Engineer: The target is a MafI family immunity protein.

Target sequence: MTVDREALQASWNQTYGHLDAARAHLMSLPDIDLSPTLEFLEHNELGLAFDSLVDLGDDLDLPLAYWHHLDQAAREMRLYTDARHKPHLTAADLCCRHLAAASEKE

Starting minibinder sequence: DDDLEFYANEFMERVDRAARNSEYITDEDEFERIVQELFEEFIEEHEEELDADIVKELVVKARRRLDRAYRFLLSRNKRRRRRRRRRRRRR

Predicted starting complex, target first:
């Protein structure tokens, strides 16, 4: 039950790096409210930061790099599950769909 | 305090994971019940590392984060429902 603190911190840092890189894609866009994302990142609420970035991108036409960074964060946080009988699509499911669509365009 | 911040971050990761897997957190009492269950599990897993003073500080530190998480999830769920309705009208 003992958590390897250094390994966990390294995982958090790697996830943060991907989420921050994705966030950077939105900095130039008008009318995007990044304040929830920035607060979640500030407080190591990395899954909620991920969720907020998927939510913001869901109606936007963002490049493959955006969804690739989010996919890497989701993999690091182990957000992709094997359970196929979910009542609803998760943020990770939506990320996967957007990644596939962006990959077809590029 | 580095220890307090580390344990707060670890606890919030559990809340985050549980909350993200549920689109229907629409009841504040249900959210609080889930958080309480996760907190009790967290304390039991770390009982050799967390004393009463650290536990008190953890509760205080986590409260605002929990409130923010709940408000975001409610708003996100509303947006997702609106998008699903809009996209179905196109089929």
């Amino acid at each position: 039950m003992t958590v390897d603190r250094e390994a966990l911190q390294a995982s958090w840092n790697q996830t943060y790096g991907h989420l921050d890189a994705a966030r950077a894609h939105l900095m130039s866009l008008p009318d995007i409210d990044l304040s929830p994302t920035l607060e979640f990142l500030e407080h190591n609420e990395l899954g909620l930061a991920f969720d907020s970035l998927v939510d913001l991108g869901d109606d936007l036409d963002l490049p493959l790099a955006y969804w690739h960074h989010l996919d890497q964060a989701a993999r690091e946080m182990r957000l992709y599950t094997d359970a196929r009988h979910k009542p609803h699509l998760t943020a990770a499911d939506l990320c996967c769909r957007h990644l596939a669509a962006a990959s077809e365009k590029e | 305090d580095d220890d307090l911040e580390f344990y707060a971050n670890e606890f919030m990761e559990r809340v985050d994971r549980a909350a993200r897997n549920s689109e229907y957190i629409t009841d504040e009492d249900e959210f609080e019940r889930i958080v309480q269950e996760l907190f009790e599990e967290f304390i039991e897993e770390h009982e050799e590392e967390l004393d009463a003073d650290i536990v008190k500080e953890l509760v205080v530190k986590a409260r605002r984060r929990l409130d923010r998480a709940y408000r975001f999830l409610l708003s996100r769920n509303k947006r997702r429902r609106r998008r699903r309705r809009r996209r179905r009208r196109r089929r």

Analyst: All structures and binding effects discussed here are computed predictions, not measurements.

Engineer: With the starting binder as the reference, what do Glu47Pro and Arg83Lys do?

Analyst: They are predicted to leave the complex about as stable, so neither is kept. Binder position 47 has no steady target contact either way. The binder's Arg83 forms salt bridges with target Asp55, Asp58 and Asp59, whereas lysine, with its smaller charged group, reaches only Asp59. A new bridge from binder Arg20 to target Asp51 may compensate.

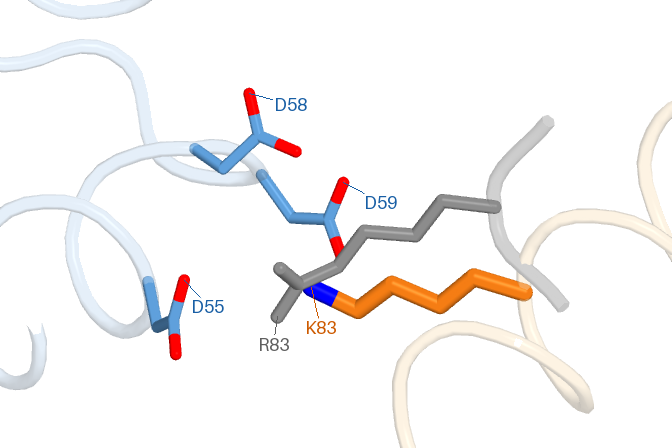
Arg83Lys beside target Asp55, Asp58 and Asp59, with the old side chain gray, the new one orange and target residues blue. Each close-up shows one of several predicted models, with close polar atoms joined by dashes; the text counts only contacts that most of the models share.

Engineer: What about Phe6Ile with Arg76Ala?

Analyst: This pair is predicted to destabilize the complex greatly. The binder's Phe6 rests against target Arg5, Leu8 and Trp12, a patch isoleucine only grazes. Alanine at 76 loses the salt bridge to target Asp51 and most contact with Asp55. Either loss could contribute.

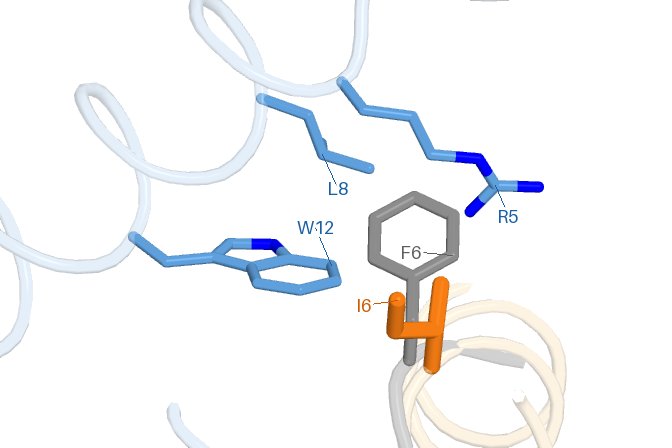
Phe6Ile with target Arg5, Leu8 and Trp12.

Engineer: And Asp3Arg with Arg83Asn?

Analyst: Predicted stability hardly moves. Binder position 3 loses its salt bridge to target Arg5, and asparagine at 83 lets go of the target's aspartates. Binder Arg80 picks up target Asp55, suggesting that neighboring arginines can cover for one another.

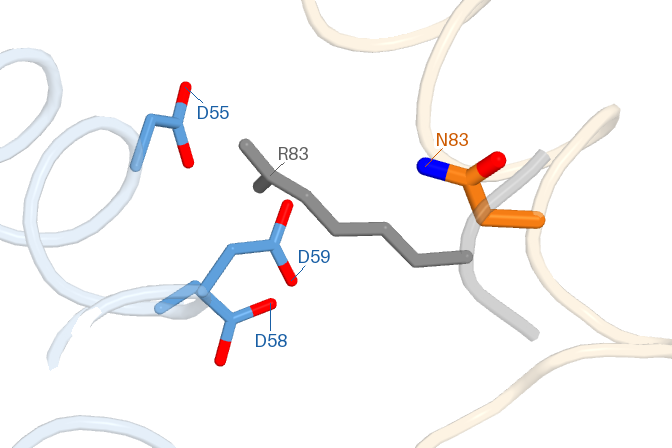
Arg83Asn with target Asp55, Asp58 and Asp59.

Engineer: How do Phe6Asp, Arg20Leu and Arg68Tyr fare?

Analyst: They are predicted to destabilize the complex severely. In the reference, binder Phe6 covers the target's Trp12 patch, binder Arg20 lies against target Gly47, Asp51 and Leu79, and binder Arg68 pairs with target Glu39 and Glu45. This design cannot be placed reliably, so its contacts are unknown.

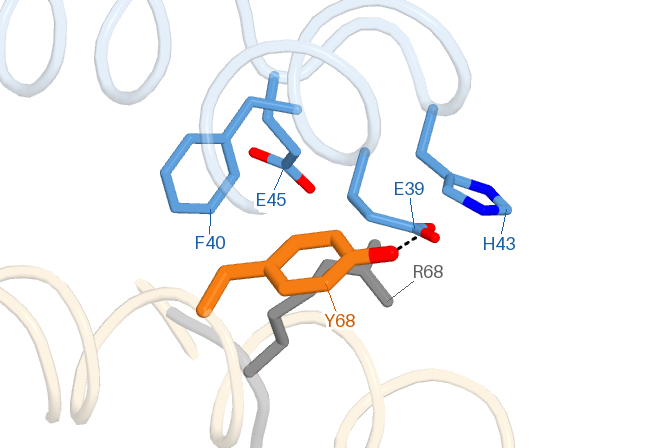
Arg68Tyr with target Glu39, Phe40, His43 and Glu45.

Engineer: What happens with Arg20Tyr and Arg86His?

Analyst: No appreciable change in stability is predicted. Tyrosine at 20 lies against target Leu79, Thr90 and Ala91, hydrogen bonding to Thr90 and the Ala92 backbone. That may offset the salt bridge to target Asp59 lost at binder position 86.

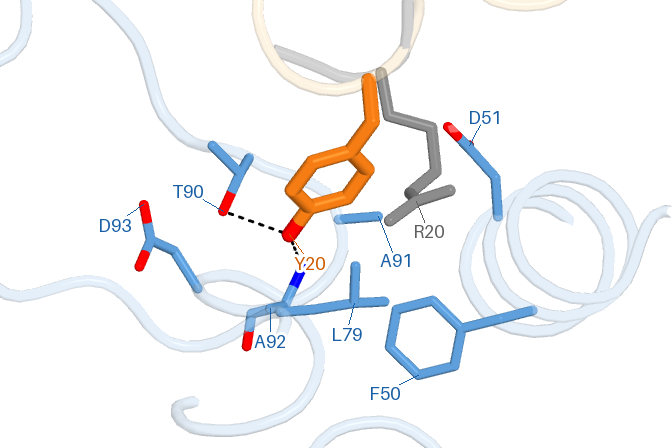
Arg20Tyr with target Leu79, Thr90, Ala91 and Ala92.

Engineer: And Tyr24Arg with Arg80Met?

Analyst: The complex is predicted to be about as stable as before. The binder's Tyr24 only brushes target His88, and arginine there finds no lasting partner. Methionine at 80 trades a salt bridge with target Asp51 for nonpolar contact with Leu94, while binder Arg20 takes over that aspartate.

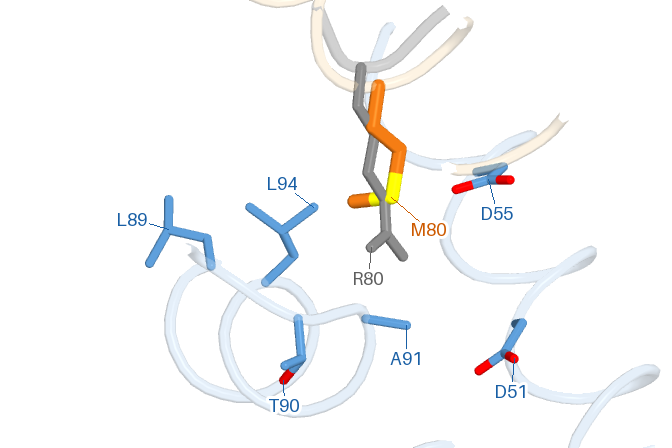
Arg80Met with target Asp51, Ala91 and Leu94.

Engineer: What do Phe6Asn and Arg68Asn give?

Analyst: Predicted stability is essentially unchanged. Asparagine at 6 leaves the target's Trp12 patch. At 68, a hydrogen bond to target Glu39 replaces arginine's salt bridges and its contact with target Phe40. The contacts do not explain why so much loss is tolerated.

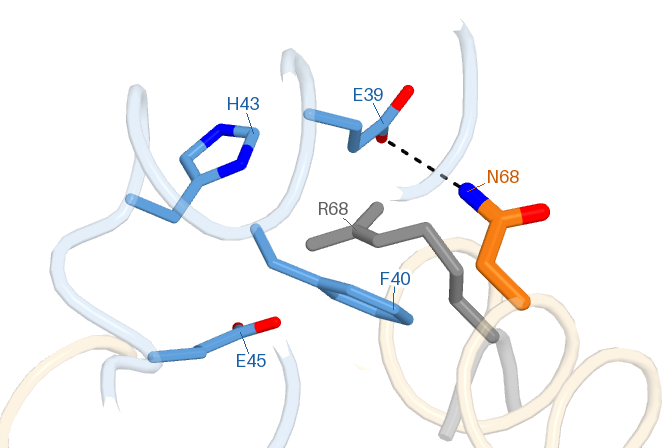
Arg68Asn with target Glu39, Phe40 and Glu45.

Engineer: How about Arg68Met, Leu73Pro and Arg86Trp?

Analyst: A large destabilization is predicted, with no dependable binding arrangement. The substitutions remove charges that pair with target Glu39, Glu45 and Asp59, and a leucine that touches target Leu48. Proline lacks the backbone hydrogen a helix needs and may disrupt the binder's third helix, though its effect is not isolated.

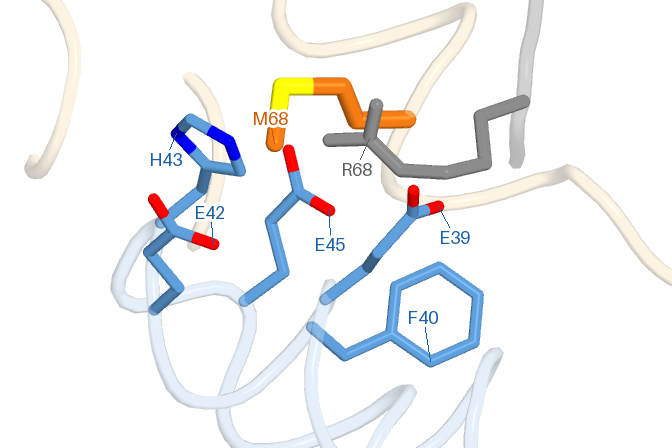
Arg68Met laid onto the reference's pose, with target Glu39, Phe40 and Glu45.

Engineer: And Asn9Asp, Glu10Pro and Glu23Leu?

Analyst: These are predicted to destabilize the complex sharply. Binder positions 9 and 10 both lose target Trp12, position 23 leaves target His88 and merely skims Asp51, and the binder shifts. Proline within the first helix is a plausible cause, but the other substitutions may contribute.

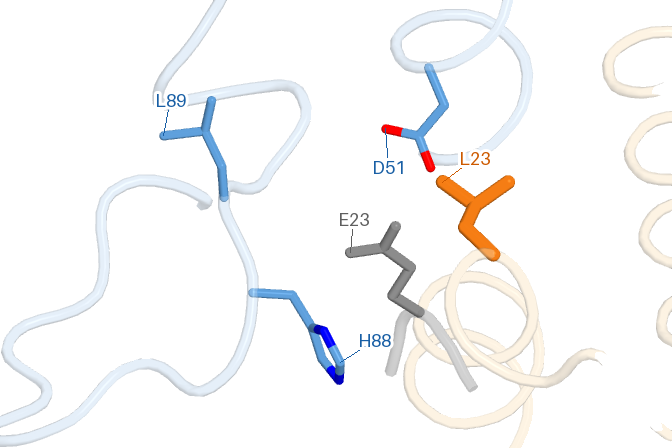
Glu23Leu with target Asp51, His88 and Leu89.

Engineer: What follows from Asn9Phe, Phe72Arg and Arg87Asn?

Analyst: The design is predicted to destabilize the complex heavily, and its placement is uncertain. The binder's Phe72 normally sits against target Phe40, Leu48, Asp51 and Ser52, a partly hydrophobic surface that may suit a ring better than a charge. However, the residues meeting target Trp12 and Asn44, and Asp58 and Asp59, change too.

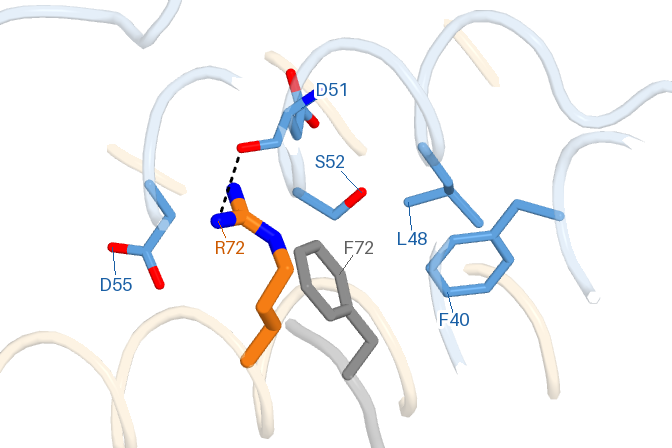
Phe72Arg with target Phe40, Leu48, Asp51 and Ser52.

Engineer: What about Asp3Glu, Asn9Tyr and Arg20Gln?

Analyst: Their predicted effect is roughly neutral. Glutamate at 3 loses the bridge to target Arg5, tyrosine at 9 retains contact with target Trp12 and Asn44, and glutamine at 20 exchanges arginine's broader packing for a hydrogen bond to target Asp51.

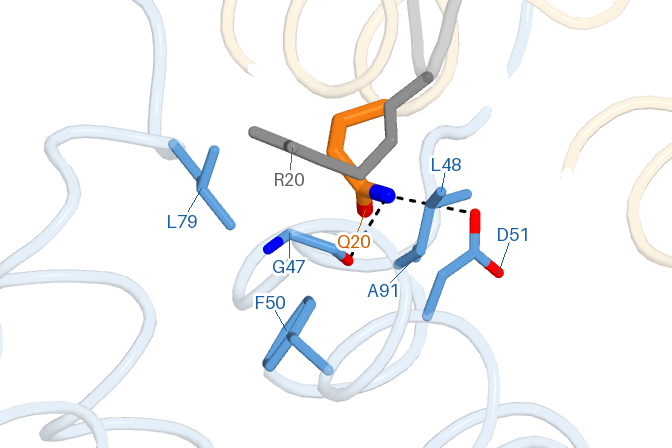
Arg20Gln with target Gly47, Asp51 and Leu79.

Engineer: And Arg76Met with Arg83Glu?

Analyst: Stability is predicted to stay level. Methionine at 76 loses the salt bridge but still lies along target Asp51 and Asp55, which alanine does not, so packing may matter more than charge there. Glutamate at 83 replaces attraction with a like charge near target Asp58, at surprisingly little apparent cost.

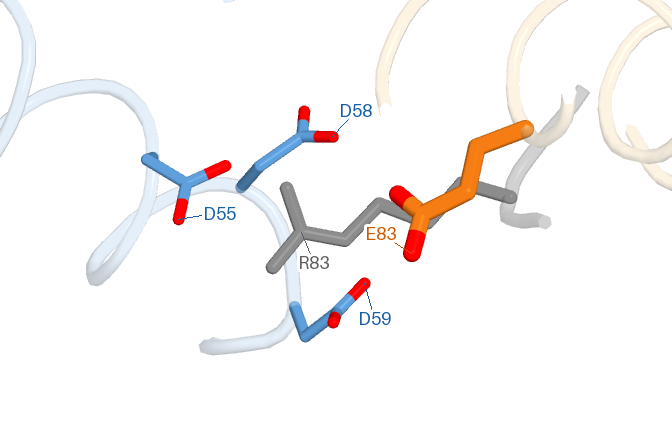
Arg83Glu with target Asp55, Asp58 and Asp59.

Engineer: How do Phe6Arg and Arg20Lys compare with the reference?

Analyst: They are predicted to destabilize the complex, so the starting binder remains the reference. Arginine at 6 abandons target Arg5, Leu8 and Trp12, while lysine at 20 loses target Gly47 and Leu79 and scarcely reaches Asp51. Each position tolerates lost contacts in other designs, so weakening both together may be the problem.

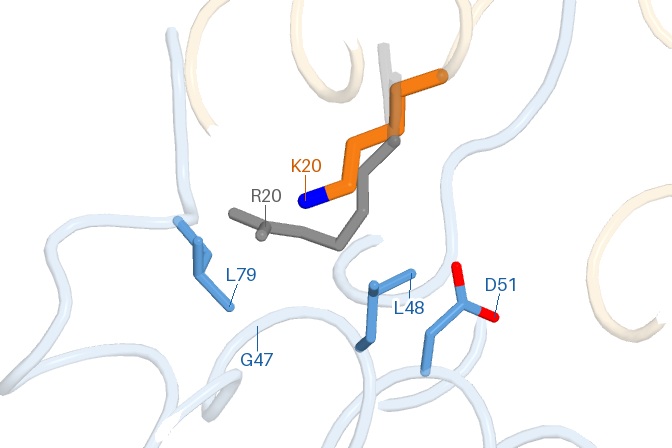
Arg20Lys with target Gly47, Asp51 and Leu79.

Engineer: What do Asn9Ser and Glu23Gly do?

Analyst: They are predicted to stabilize the complex, and both carry forward into a new reference. Serine at 9 keeps contact with target Trp12 and Asn44 and adds a hydrogen bond to Asn44. Glycine at 23 touches target His88 more lightly than glutamate does, but may let the binder's loop settle. Elsewhere, binder Arg20 gains a bridge to target Asp51, and binder Arg80 bonds to the target's Leu89 backbone. Neither substitution can be credited alone.

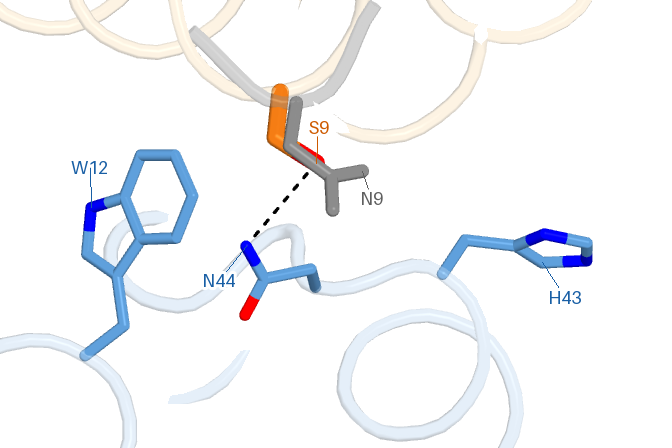
Asn9Ser with target Trp12, His43 and Asn44.

Engineer: From there, what about Arg68His and Arg76Lys?

Analyst: The pair is predicted to destabilize the complex. Histidine at 68 stays against target Glu39 and Phe40, but a hydrogen bond replaces the salt bridge. Lysine at 76 loses target Asp51 and only grazes Asp55, suggesting that positive charge alone is insufficient there.

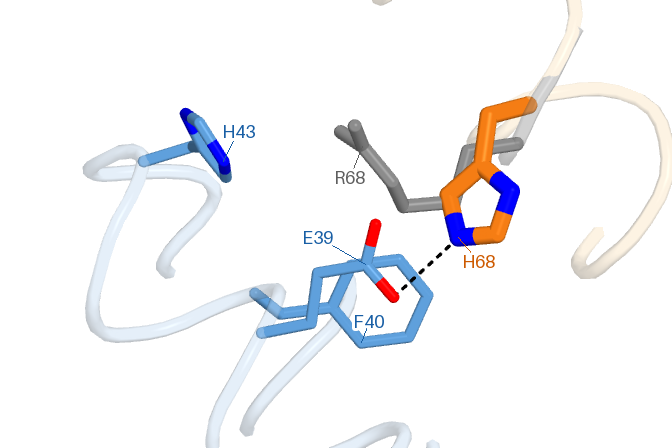
Arg68His with target Glu39, Phe40 and His43.

Engineer: And His46Asn with Arg86Gly?

Analyst: The prediction is a destabilized complex. Binder position 46 goes from no steady contact to brushing target Met1. Glycine at 86 loses the bridge to target Asp59. The design with histidine there tolerates that loss, so glycine's tendency to loosen helices, or the change at 46, may matter more.

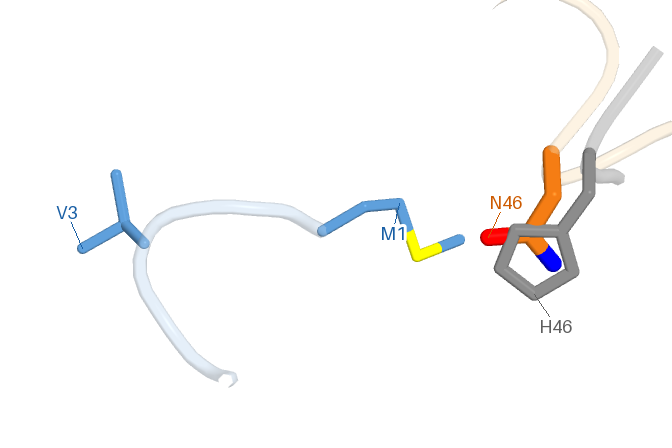
His46Asn with target Met1 and Val3.

Engineer: How do Tyr24Glu, His46Asn and Arg83Lys fare?

Analyst: Together they are predicted to destabilize the complex. Glutamate at 24 loosens contact with target His88, lysine at 83 loses target Asp55, and binder Arg87 loses its bridges to target Asp58 and Asp59. Asparagine at 46 makes no steady contact, although its presence in another destabilizing design makes it suspect.

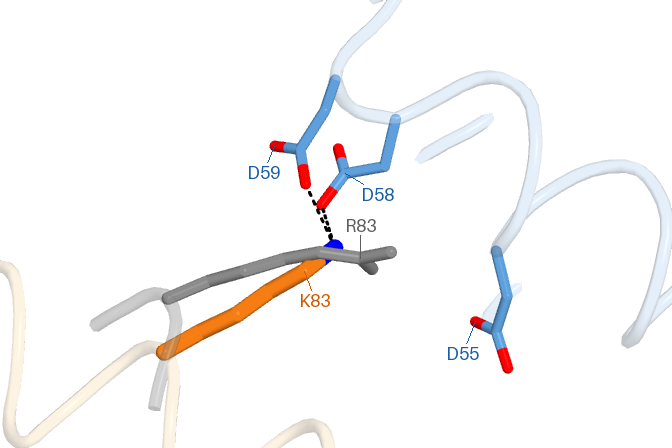
Arg83Lys with target Asp55, Asp58 and Asp59.

Engineer: What about Ser9Tyr, Ser22Thr and Arg65Ala?

Analyst: Little change in stability is predicted, and the reference stands. Tyrosine at 9 keeps target Trp12 and Asn44 and adds His43, while binder position 22 stays out of contact. Alanine at 65 gives up bonds to target His43 and Glu45, but binder Arg68 picks up that glutamate, possibly compensating.

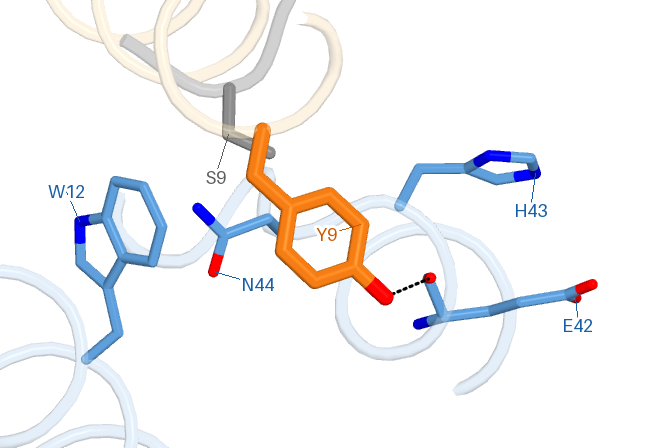
Ser9Tyr with target Trp12, His43 and Asn44.

Engineer: And Tyr24Glu, Ala52Glu and Lys78Glu?

Analyst: These are predicted to stabilize the complex, and all enter the reference. None of the new glutamates steadily touches the target, and position 24 loses target His88. Binder Arg68 gains a bridge to target Glu45 as binder Met12 loses contact with it. The contacts do not clearly explain the gain; added negative charge might steady this arginine-rich binder.

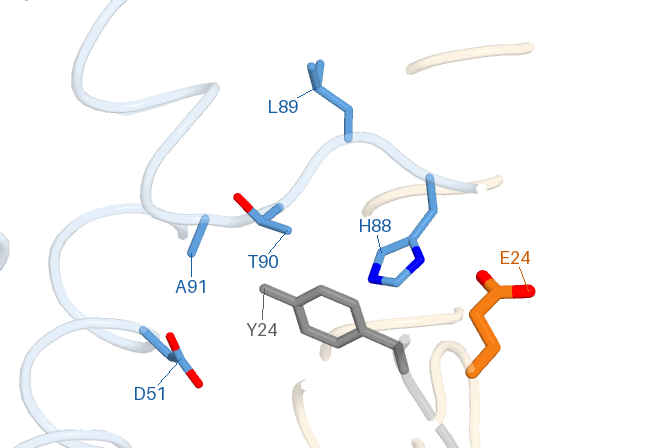
Tyr24Glu with target His88, Leu89 and Thr90.

Engineer: Which design is best overall?

Analyst: That last one, which carries Asn9Ser, Glu23Gly, Tyr24Glu, Ala52Glu and Lys78Glu. It is predicted to form a more stable complex than the starting binder, with a confidently modelled interface.

Final sequence: DDDLEFYASEFMERVDRAARNSGEITDEDEFERIVQELFEEFIEEHEEELDEDIVKELVVKARRRLDRAYRFLLSRNERRRRRRRRRRRRR

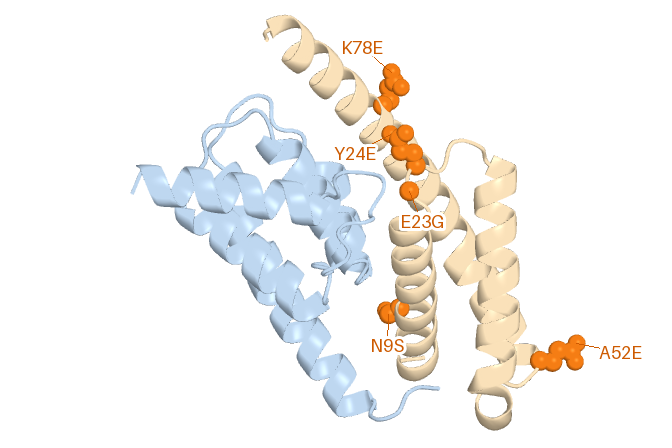
The final complex, with the target pale blue, the binder pale orange and side chains that differ from the start as orange spheres.

Engineer: What does this target want from a binder?

Analyst: The predictions favor two contacting helices that combine packing with positive charge. On the binder's first helix, Phe6 covers target Arg5, Leu8 and Trp12, although a design with asparagine there holds up. Position 9 suits a residue such as serine that touches target Trp12 and hydrogen bonds to Asn44. Position 20 accepts arginine, glutamine or tyrosine, which can make polar bonds around target Asp51 or Thr90.

On the third helix, they favor hydrophobic Phe72 and Leu73 against target Leu48, and arginine or methionine at 76 lying along target Asp55. Binder arginines at 65 and 68 meet target Glu45 and Glu39, while those at 79, 83, 86 and 87 line target Asp55, Asp58 and Asp59. Several of these arginines appear individually replaceable, and glutamates are accommodated away from the interface.

The predictions disfavor designs with proline in either contacting helix, arginine at 72, alanine or lysine at 76, asparagine at 46, or positions 6 and 20 weakened together. Each warning is an inference from substitutions made in combination.